# Reading a minibinder interface on pyridoxine/pyridoxamine 5'-phosphate oxidase

A tryptophan in a surface loop, with a proline beside it and several glutamates nearby, marks this site on pyridoxine/pyridoxamine 5'-phosphate oxidase from Micrococcales. The binder is a helical miniprotein of 84 residues.

Target sequence: MTLDPQDRAAIAAHVREEGRGIVATVTPDGEPEAALVGITALDDGTLIFNVVPWARKLANIEANGRAAVVVGTTARVSVQFEGAATITEGDEAEHFAAEFERLMPGSKSRYEGYEVVVVRPEWLRVYDVSHRPPLVVEAAW

Starting binder: SISELVAALRGMNDEEKQRRIEELRRMIEELEKEKNPDEEVLRALKKVMRKMFPHAGLDPEQMEQLQDLYFKAAGLAKEARRRR

Modelled complex:
């Protein structure tokens, strides 16, 4: 079955099943940087990951509020996301940290002291190689 | 501007870097003594430190000092929020 980019809950379930993704960010000078992260998603499509306070990706997000994410390398379906990235604070950070722990148990102790980042995708692309030729479908969110 | 801040941080000599870390230490130590430290001040200090990590050219010892201060400020902010 082809993953529908308009079905946010189905996209989120795919992210949760994969559990890891590549996060791409841009330095203040415009240079691309990428790193592997543990990542999950809420049913509304919000992506959540944790990062140490001294990580380069955190400083990049602080500077420009943007990120791209790629999830899915072991299945026939990968998803590319582009959108707004936010370093959460206070009650919002507690909320998303709790959601992350609920979806990925054990994370609370593992990520003690980390910053909680959310990405709210504005655009995504589903690449499905279970078809010939591969299916490529996009959506704006 | 962030560009101006980044340039200023990159231009510091070792003495200036150490002085800024000592200033942050003193501010955090004073907040630690308070019964209800101002969460917004702690959040602002964390934000300054986040910009220092990648841009100030800290040596390993300075980096460790700043990391310790960051965790202390974060802990104080979390404690202050629980008391509300």
């Amino acid at each position: 079955m082809t993953l529908d980019p308009q079905d946010r809950a189905a996209i989120a379930a795919h992210v949760r099943e994969e559990g890891r993704g590549i996060v791409a960010t841009v330095t203040p000078d415009g240079e691309p940087e990428a790193a592997l992260v543990g990542i999950t998603a809420l049913d509304d499509g919000t992506l959540i990951f944790n990062v140490v306070p001294w990580a380069r990706k955190l400083a990049n997000i602080e500077a420009n509020g943007r990120a791209a994410v790629v999830v899915g390398t072991t299945a026939r379906v990968s998803v590319q996301f582009e959108g707004a990235a936010t370093i959460t604070e206070g009650d919002e950070a507690e909320h998303f940290a709790a959601e992350f722990e609920r979806l990925m148990p054990g994370s609370k102790s593992r990520y003690e002291g980390y910053e909680v980042v959310v990405v709210r995708p504005e655009w995504l692309r589903v690449y499905d190689v279970s078809h010939r030729p591969p299916l490529v479908v996009e959506a704006a969110w | 501007s962030i560009s101006e801040l980044v340039a200023a941080l990159r231009g510091m000599n070792d003495e200036e870097k150490q002085r800024r870390i000592e200033e942050l230490r003193r501010m955090i130590e004073e907040l630690e003594k308070e019964k209800n430290p101002d969460e917004e001040v702690l959040r602002a200090l964390k934000k300054v430190m986040r910009k220092m990590f990648p841009h100030a050219g800290l040596d390993p010892e300075q980096m460790e000092q700043l990391q310790d201060l960051y965790f202390k400020a974060a802990g104080l902010a979390k404690e202050a929020r629980r008391r509300r």

All structures and binding effects here are model predictions, so experiments might show something different. Each step mutates the running best and is compared with it.

## Step 1: F53W

What happens when binder Phe53, on helix 3, grows into tryptophan?

Result: The mutation is predicted to be harmful and is dropped. Phe53 rests against target Pro53 and Trp54, whereas the variant cannot be placed reliably. The larger ring may fit this loop poorly.

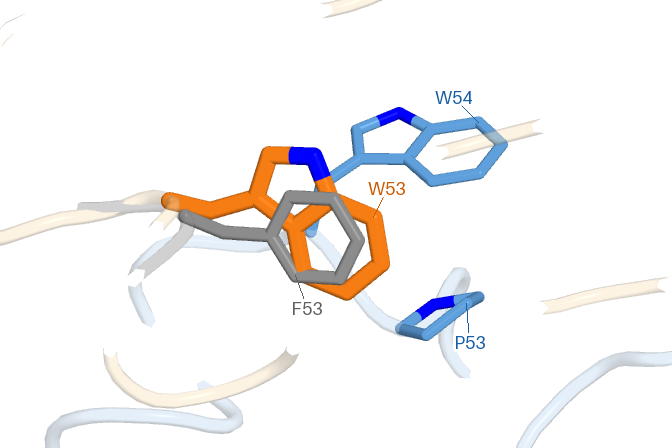
F53W, with the old side chain in gray, the new one in orange, and target Pro53 and Trp54 in blue. Each close-up shows one of several predicted models, with close polar atoms joined by dashes; the text goes by what most predictions agree on, which may be fewer bonds.

## Step 2: E39D

Does shortening binder Glu39 to aspartate on helix 3 matter?

Result: It is predicted to be harmless, with no gain, so Glu39 stays. Neither side chain holds a contact with the target, though binder Arg81 now leans on target Asp91.

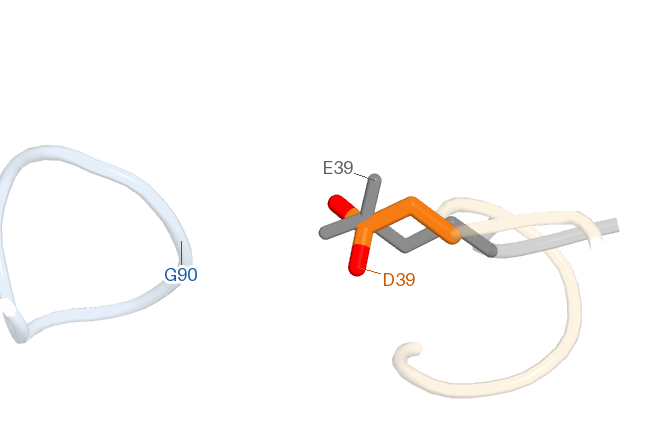
E39D, shown with target Gly90.

## Step 3: K46R

How does arginine fare in place of binder Lys46 on helix 3?

Result: The design is more likely to bind, by the model, and becomes the running best. Lys46 only grazes target Glu89 and Glu115, while Arg46 forms a salt bridge with Glu89. Arginine's longer reach and broad charged tip probably suit the gap.

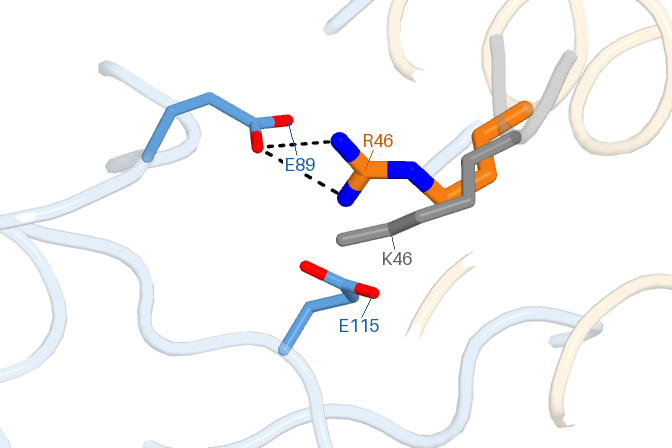
K46R beside target Glu89 and Glu115.

## Step 4: F53L/Q67E

What if binder Phe53 becomes leucine and Gln67, on helix 4, becomes glutamate?

Result: The pair is predicted to be very harmful and is discarded. Both original residues lie against target Trp54, and Phe53 also meets target Pro53. The variant has no dependable binding position. The lost ring, the new negative charge near an acidic surface, or both could be responsible.

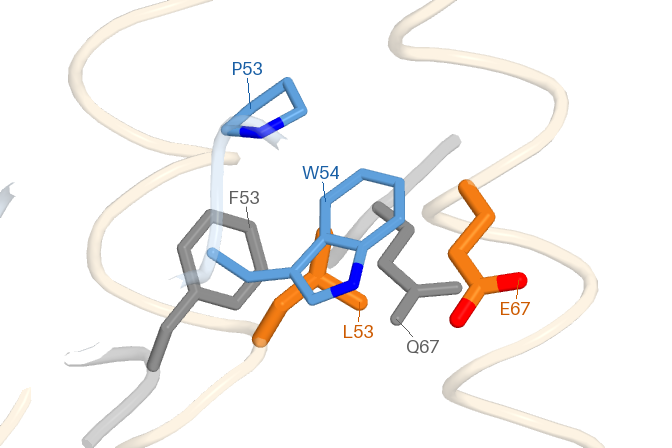
F53L/Q67E with target Pro53 and Trp54.

## Step 5: E15G

What follows when binder Glu15 on helix 2 becomes glycine?

Result: The design is about as likely to bind, by the model, and the running best stands. Neither residue engages the target. Binder Arg10 loses its salt bridge to target Asp29 and binder His55 leaves target Pro28, which suggests that these contacts count for little.

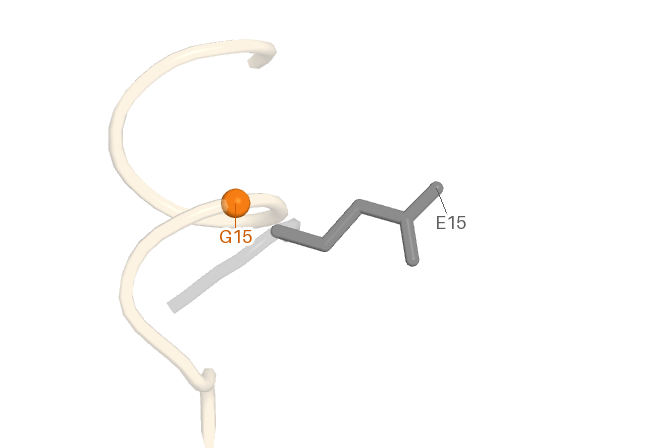
E15G, with no target residue close enough to draw.

## Step 6: R46H

How does the binder respond to histidine in place of Arg46?

Result: It is far less likely to bind, by the model, so Arg46 remains. Where arginine pairs with target Glu89, the variant finds no convincing placement. Histidine is shorter and mostly uncharged, so it probably cannot supply that bridge.

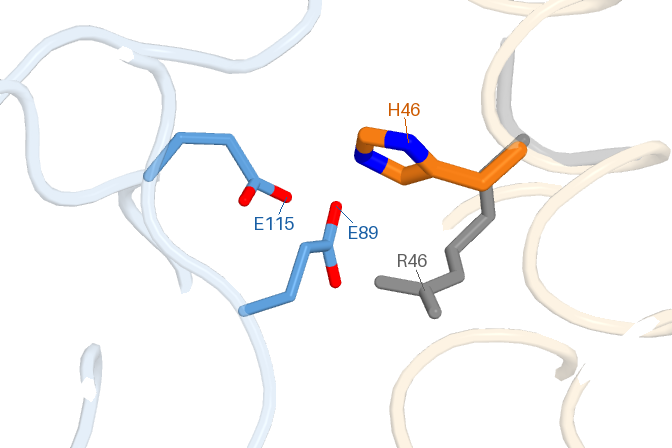
R46H laid onto the earlier design's pose, with target Glu89 and Glu115.

## Step 7: V6M/R84K

What about methionine for binder Val6 on helix 1, with lysine for the terminal Arg84?

Result: Together they are predicted to be harmful, and neither is kept. Val6 sits against target Pro28 and Arg84 brushes target Asp91, but their replacements make no lasting contact. Binder His55 also leaves Pro28. The two mutations' effects cannot be separated.

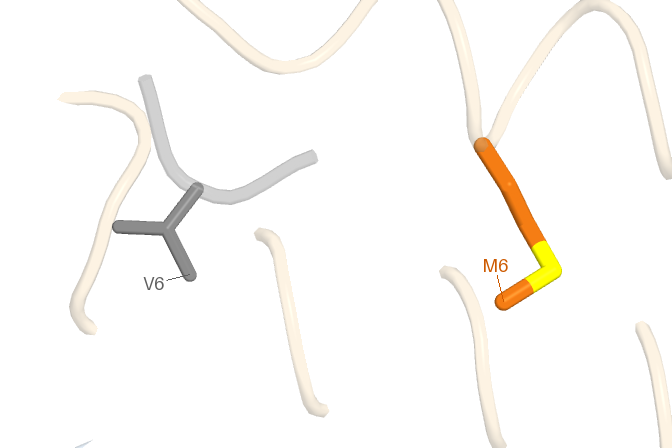
V6M, with the old binder laid onto the new pose and no target residue in range.

## Step 8: R81M

What does methionine do in place of binder Arg81 on helix 4?

Result: The swap is predicted to be very harmful and is rejected. Arg81 lies over target Gly90 and bridges to Glu94, while the variant's position on the target is uncertain. Methionine is long but neutral, so the charge probably matters.

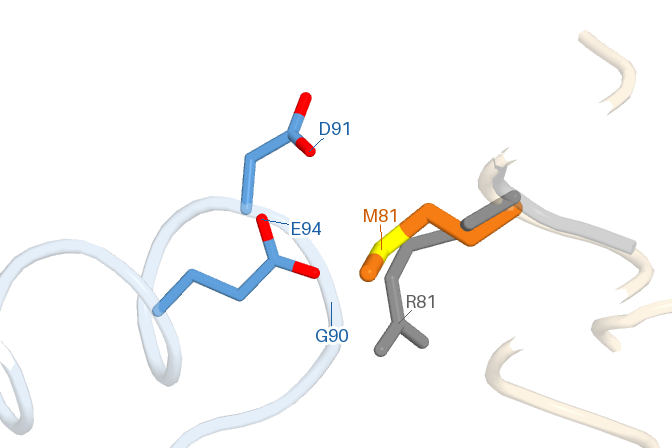
R81M laid onto the earlier design's pose, with target Gly90, Asp91 and Glu94.

## Step 9: I2T/E30A

What happens with threonine for binder Ile2 on helix 1 and alanine for Glu30 on helix 2?

Result: This pair is predicted to be helpful and joins Arg46 in the running best. Ile2 touches target Pro28 and Ala63, Thr2 keeps only Ala63, and position 30 has no stable target contact either way. The contacts do not explain the gain, and neither mutation can be credited alone.

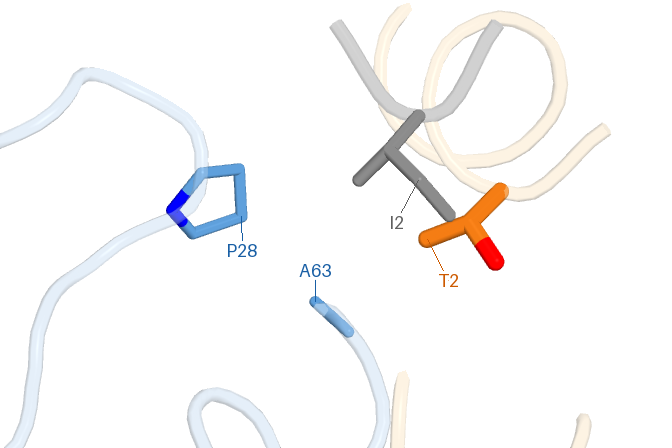
I2T near target Pro28 and Ala63.

## Step 10: K33R/K47L

What if binder Lys33 on helix 2 becomes arginine and Lys47 on helix 3 becomes leucine?

Result: By the model, the variant is far less likely to bind, and it is set aside. Position 33 stays off the target. Lys47 rests on target Glu62, whereas Leu47 merely skims Glu89. Binder Arg10 and His55 release target Asp29 and Pro28, while binder Lys78 gains a bridge to target Glu112. Removing a positive charge among glutamates is a plausible cause, though K47L is not tested alone.

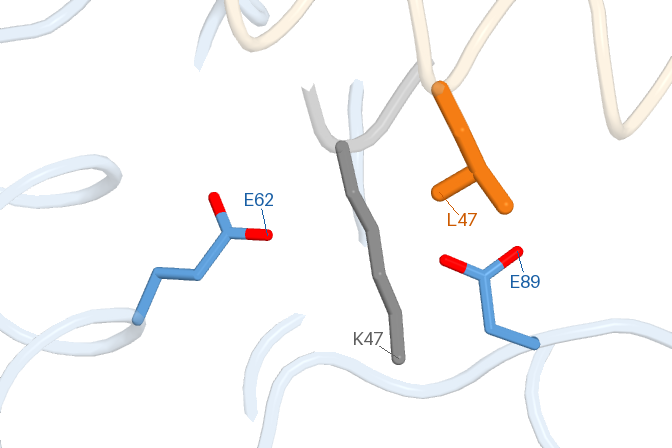
K47L with target Glu62 and Glu89.

## Step 11: L66A

Does trimming binder Leu66 on helix 4 to alanine change anything?

Result: The mutation is predicted to be very harmful, so Leu66 stays. Neither residue has a steady hold on the target, and a new contact between binder Arg81 and target Asp91 does not explain the loss. Leucine may support the binder's own fold.

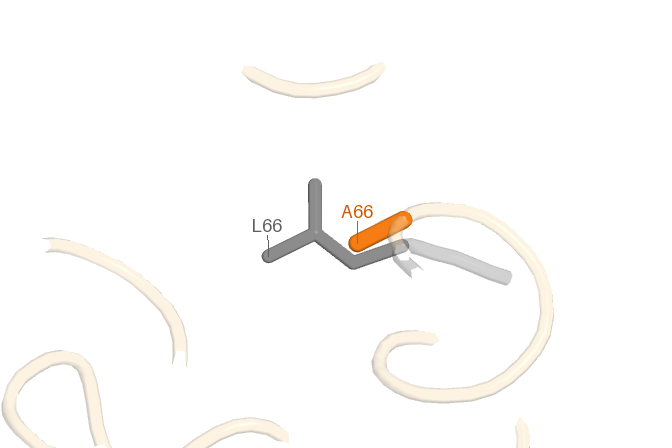
L66A, with no target residue near enough to show.

## Step 12: P54G/K78H

How does the binder fare with glycine for Pro54 on helix 3 and histidine for Lys78 on helix 4?

Result: It is much less likely to bind, by the model, and both mutations are dropped. Binder Pro54 nestles against target Ala59, which glycine hardly reaches. Lys78 has no firm partner in the running best, and His78 just grazes target Glu94. Binder Lys51 gains a bridge to target Glu62, but binder Arg46 loses its bridge to Glu89. Lost packing and a looser backbone may contribute.

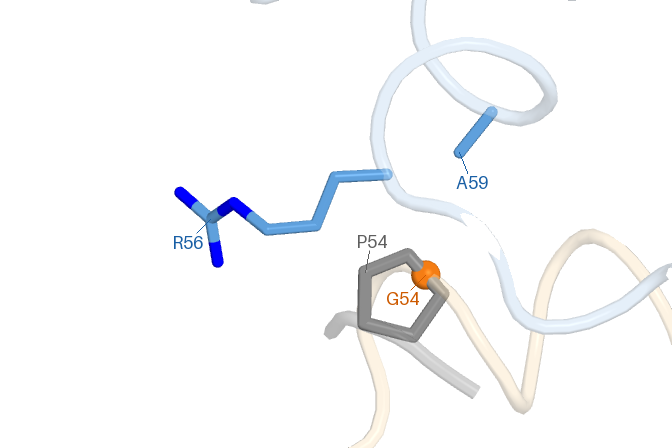
P54G near target Arg56 and Ala59.

## Step 13: R50K/F71L

What comes of lysine for binder Arg50 on helix 3 and leucine for Phe71 on helix 4?

Result: The combination is predicted to be very harmful and is not kept. Arg50 lies against target Leu58 and Ile87 and bridges to Glu62 and Glu89, while Lys50 turns to Glu115 instead. Leu71 retains target Trp54 but loses Gly113.

The binder shifts. Its Arg43 and Arg46 leave target Glu89 and its Arg10 leaves Asp29, although its Lys51 and Lys78 pick up target Glu62 and Glu112. Lysine may be unable to sustain arginine's network, but the missing ring could also matter.

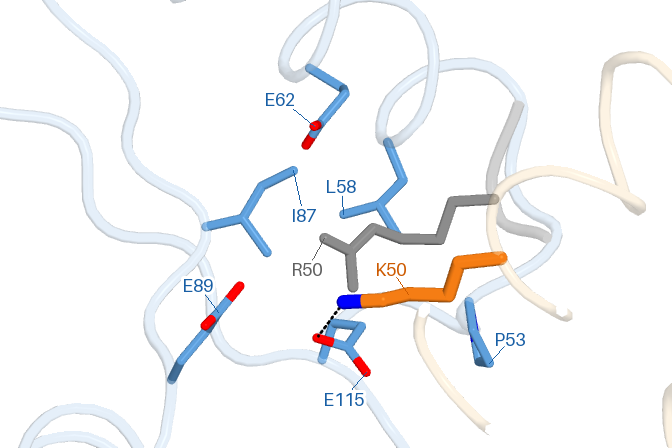
R50K among target Pro53, Leu58, Glu62, Ile87, Glu89 and Glu115.

## Step 14: R46M

What happens when methionine replaces binder Arg46?

Result: The model makes this design far less likely to bind, so arginine stays. The bridge to target Glu89 gives way to a faint touch on Gly113. The binder moves, bringing its Phe71 onto target Tyr114 and separating its Arg10, Arg43 and Arg50 from target Asp29, Glu89 and Leu58, respectively. As with histidine, the missing charge is a likely cause.

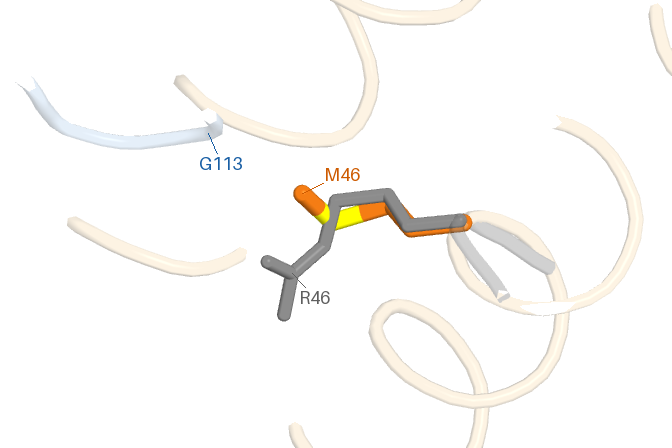
R46M near target Gly113, with the old binder laid onto the new pose.

## Step 15: R43D/R81K

What if binder Arg43 on helix 3 becomes aspartate and Arg81 becomes lysine?

Result: These mutations are predicted to be very harmful together and are discarded. Arg43 rests on target Glu89, which Asp43 scarcely meets. Lys81 lies against target Gly90, Asp91 and Glu94, with its bridge moved from Glu94 to Asp91.

Binder Arg46 switches from target Glu89 to Glu115, and binder Lys47 takes up Glu89. Binder Arg50 and Arg10 lose their bridges to target Glu62 and Asp29, while binder Lys51 settles on Glu62. Repulsion between Asp43 and target Glu89 may drive this rearrangement, though R81K could share the cost.

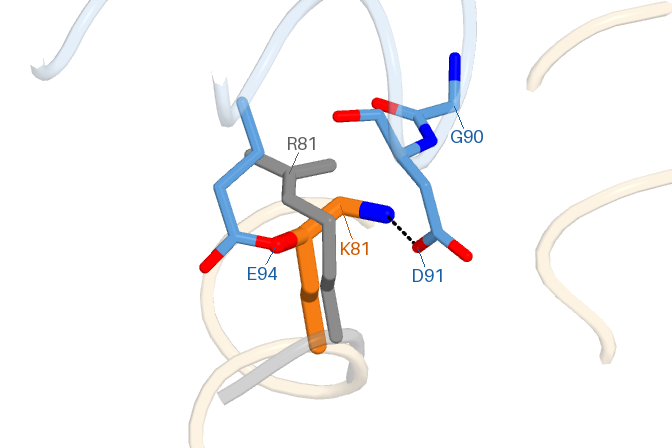
R81K with target Gly90, Asp91 and Glu94, the old binder laid onto the new pose.

## Step 16: F53H

How does histidine's ring serve in place of binder Phe53?

Result: It is predicted to be very harmful, and Phe53 remains. The packing against target Pro53 and Trp54 gives way to an unreliable placement. Alongside the tryptophan and leucine variants, this suggests a preference for a nonpolar ring of phenylalanine's size.

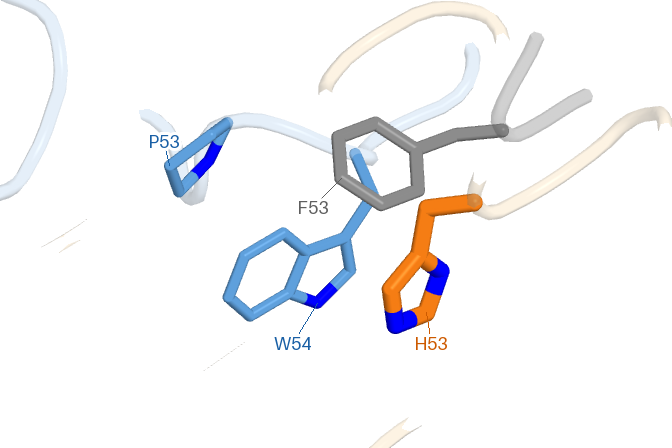
F53H beside target Pro53 and Trp54.

## Step 17: R46K/Y70A

What follows if binder Arg46 returns to lysine while Tyr70 on helix 4 becomes alanine?

Result: The design is far less likely to bind, by the model, and is dropped. The binder shifts, and Lys46 pairs with target Glu115 instead of Glu89. Ala70 still touches target Pro53 but lacks tyrosine's packing and hydrogen bond with Glu115. Step 3 suggests that lysine accounts for some of the loss, and removing tyrosine may add to it.

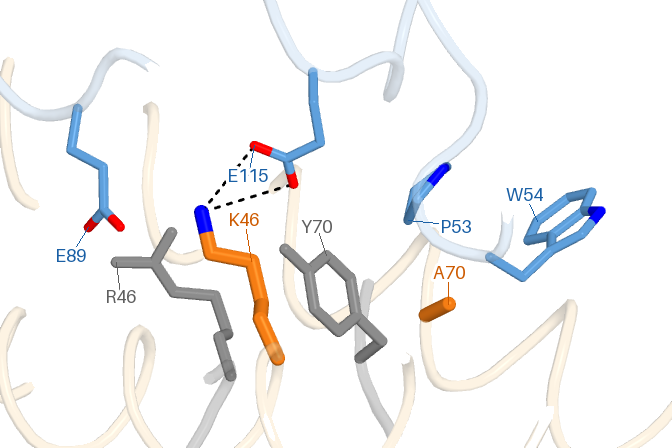
R46K/Y70A with target Pro53, Trp54, Glu89 and Glu115.

## Step 18: R19Q

Does glutamine in place of binder Arg19 on helix 2 make a difference?

Result: The mutation is predicted to be harmless but brings no benefit, so it is not adopted. Neither residue makes a persistent target contact, which fits that outcome.

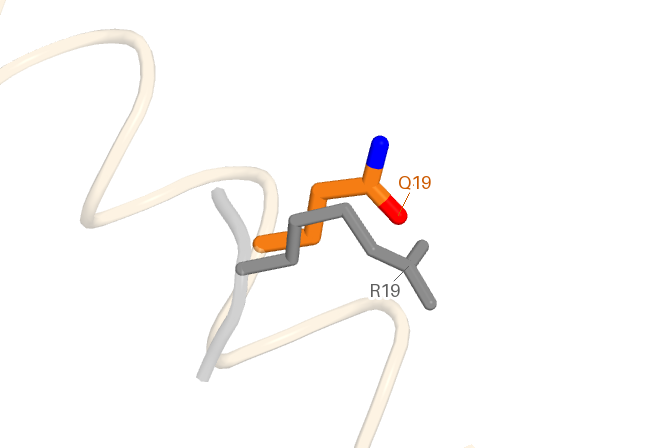
R19Q, with no target residue within drawing range.

## Step 19: K51L

What happens when binder Lys51 on helix 3 becomes leucine?

Result: The design is far more likely to bind, by the model, and becomes the running best. Lys51 only brushes target Glu62, whereas Leu51 fits against both Ala59 and Glu62. Leucine probably covers the alanine's methyl group and the glutamate's hydrocarbon stem, a nonpolar patch on this target helix.

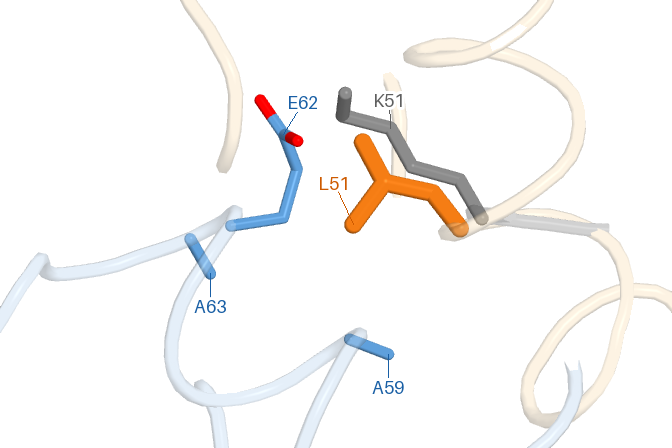
K51L with target Ala59, Glu62 and Ala63.

## What this target wants from a binder

The overall best carries I2T/E30A/K46R/K51L. By the model it is far more likely to bind than the starting design, and its interface is predicted with confidence.

Final binder: STSELVAALRGMNDEEKQRRIEELRRMIEALEKEKNPDEEVLRALRKVMRLMFPHAGLDPEQMEQLQDLYFKAAGLAKEARRRR

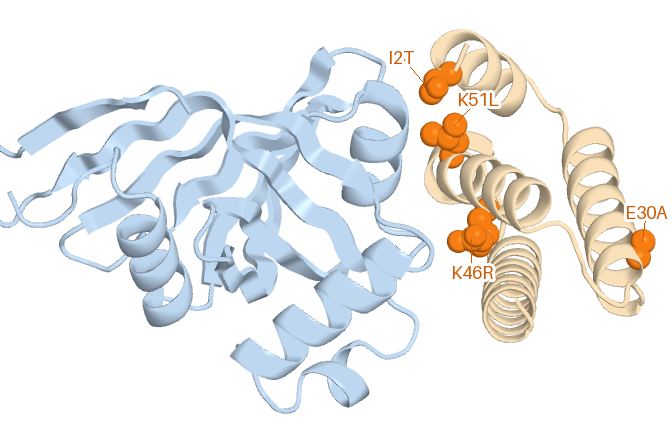
The final complex, with the target pale blue, the binder pale orange and side chains that differ from the start as orange spheres.

The predictions favor arginines facing the target's acidic residues. The clearest cases are binder Arg46 at target Glu89 and binder Arg81 at target Asp91 and Glu94. Binder Arg50, which finally bridges target Glu62, Glu89 and Glu115, also looks worth keeping, as do its neighbors Arg43 and Lys47, though their evidence comes from paired mutations.

They also favor well-fitted nonpolar packing. The target's Pro53 and Trp54 suit phenylalanine at binder position 53, flanked by Gln67, Tyr70 and Phe71, whose separate contributions are untested. Target Ala59 suits leucine at binder position 51, alongside binder Pro54, so a nearby glutamate does not always call for a positive charge.

The predictions argue against neutral replacements at binder positions 46 and 81, a larger or more polar ring at 53, and probably new acidic residues facing the site. They tolerate the mutations tried at binder positions 15, 19 and 39, but favor keeping the bulk of Leu66 even though it makes no steady contact with the target.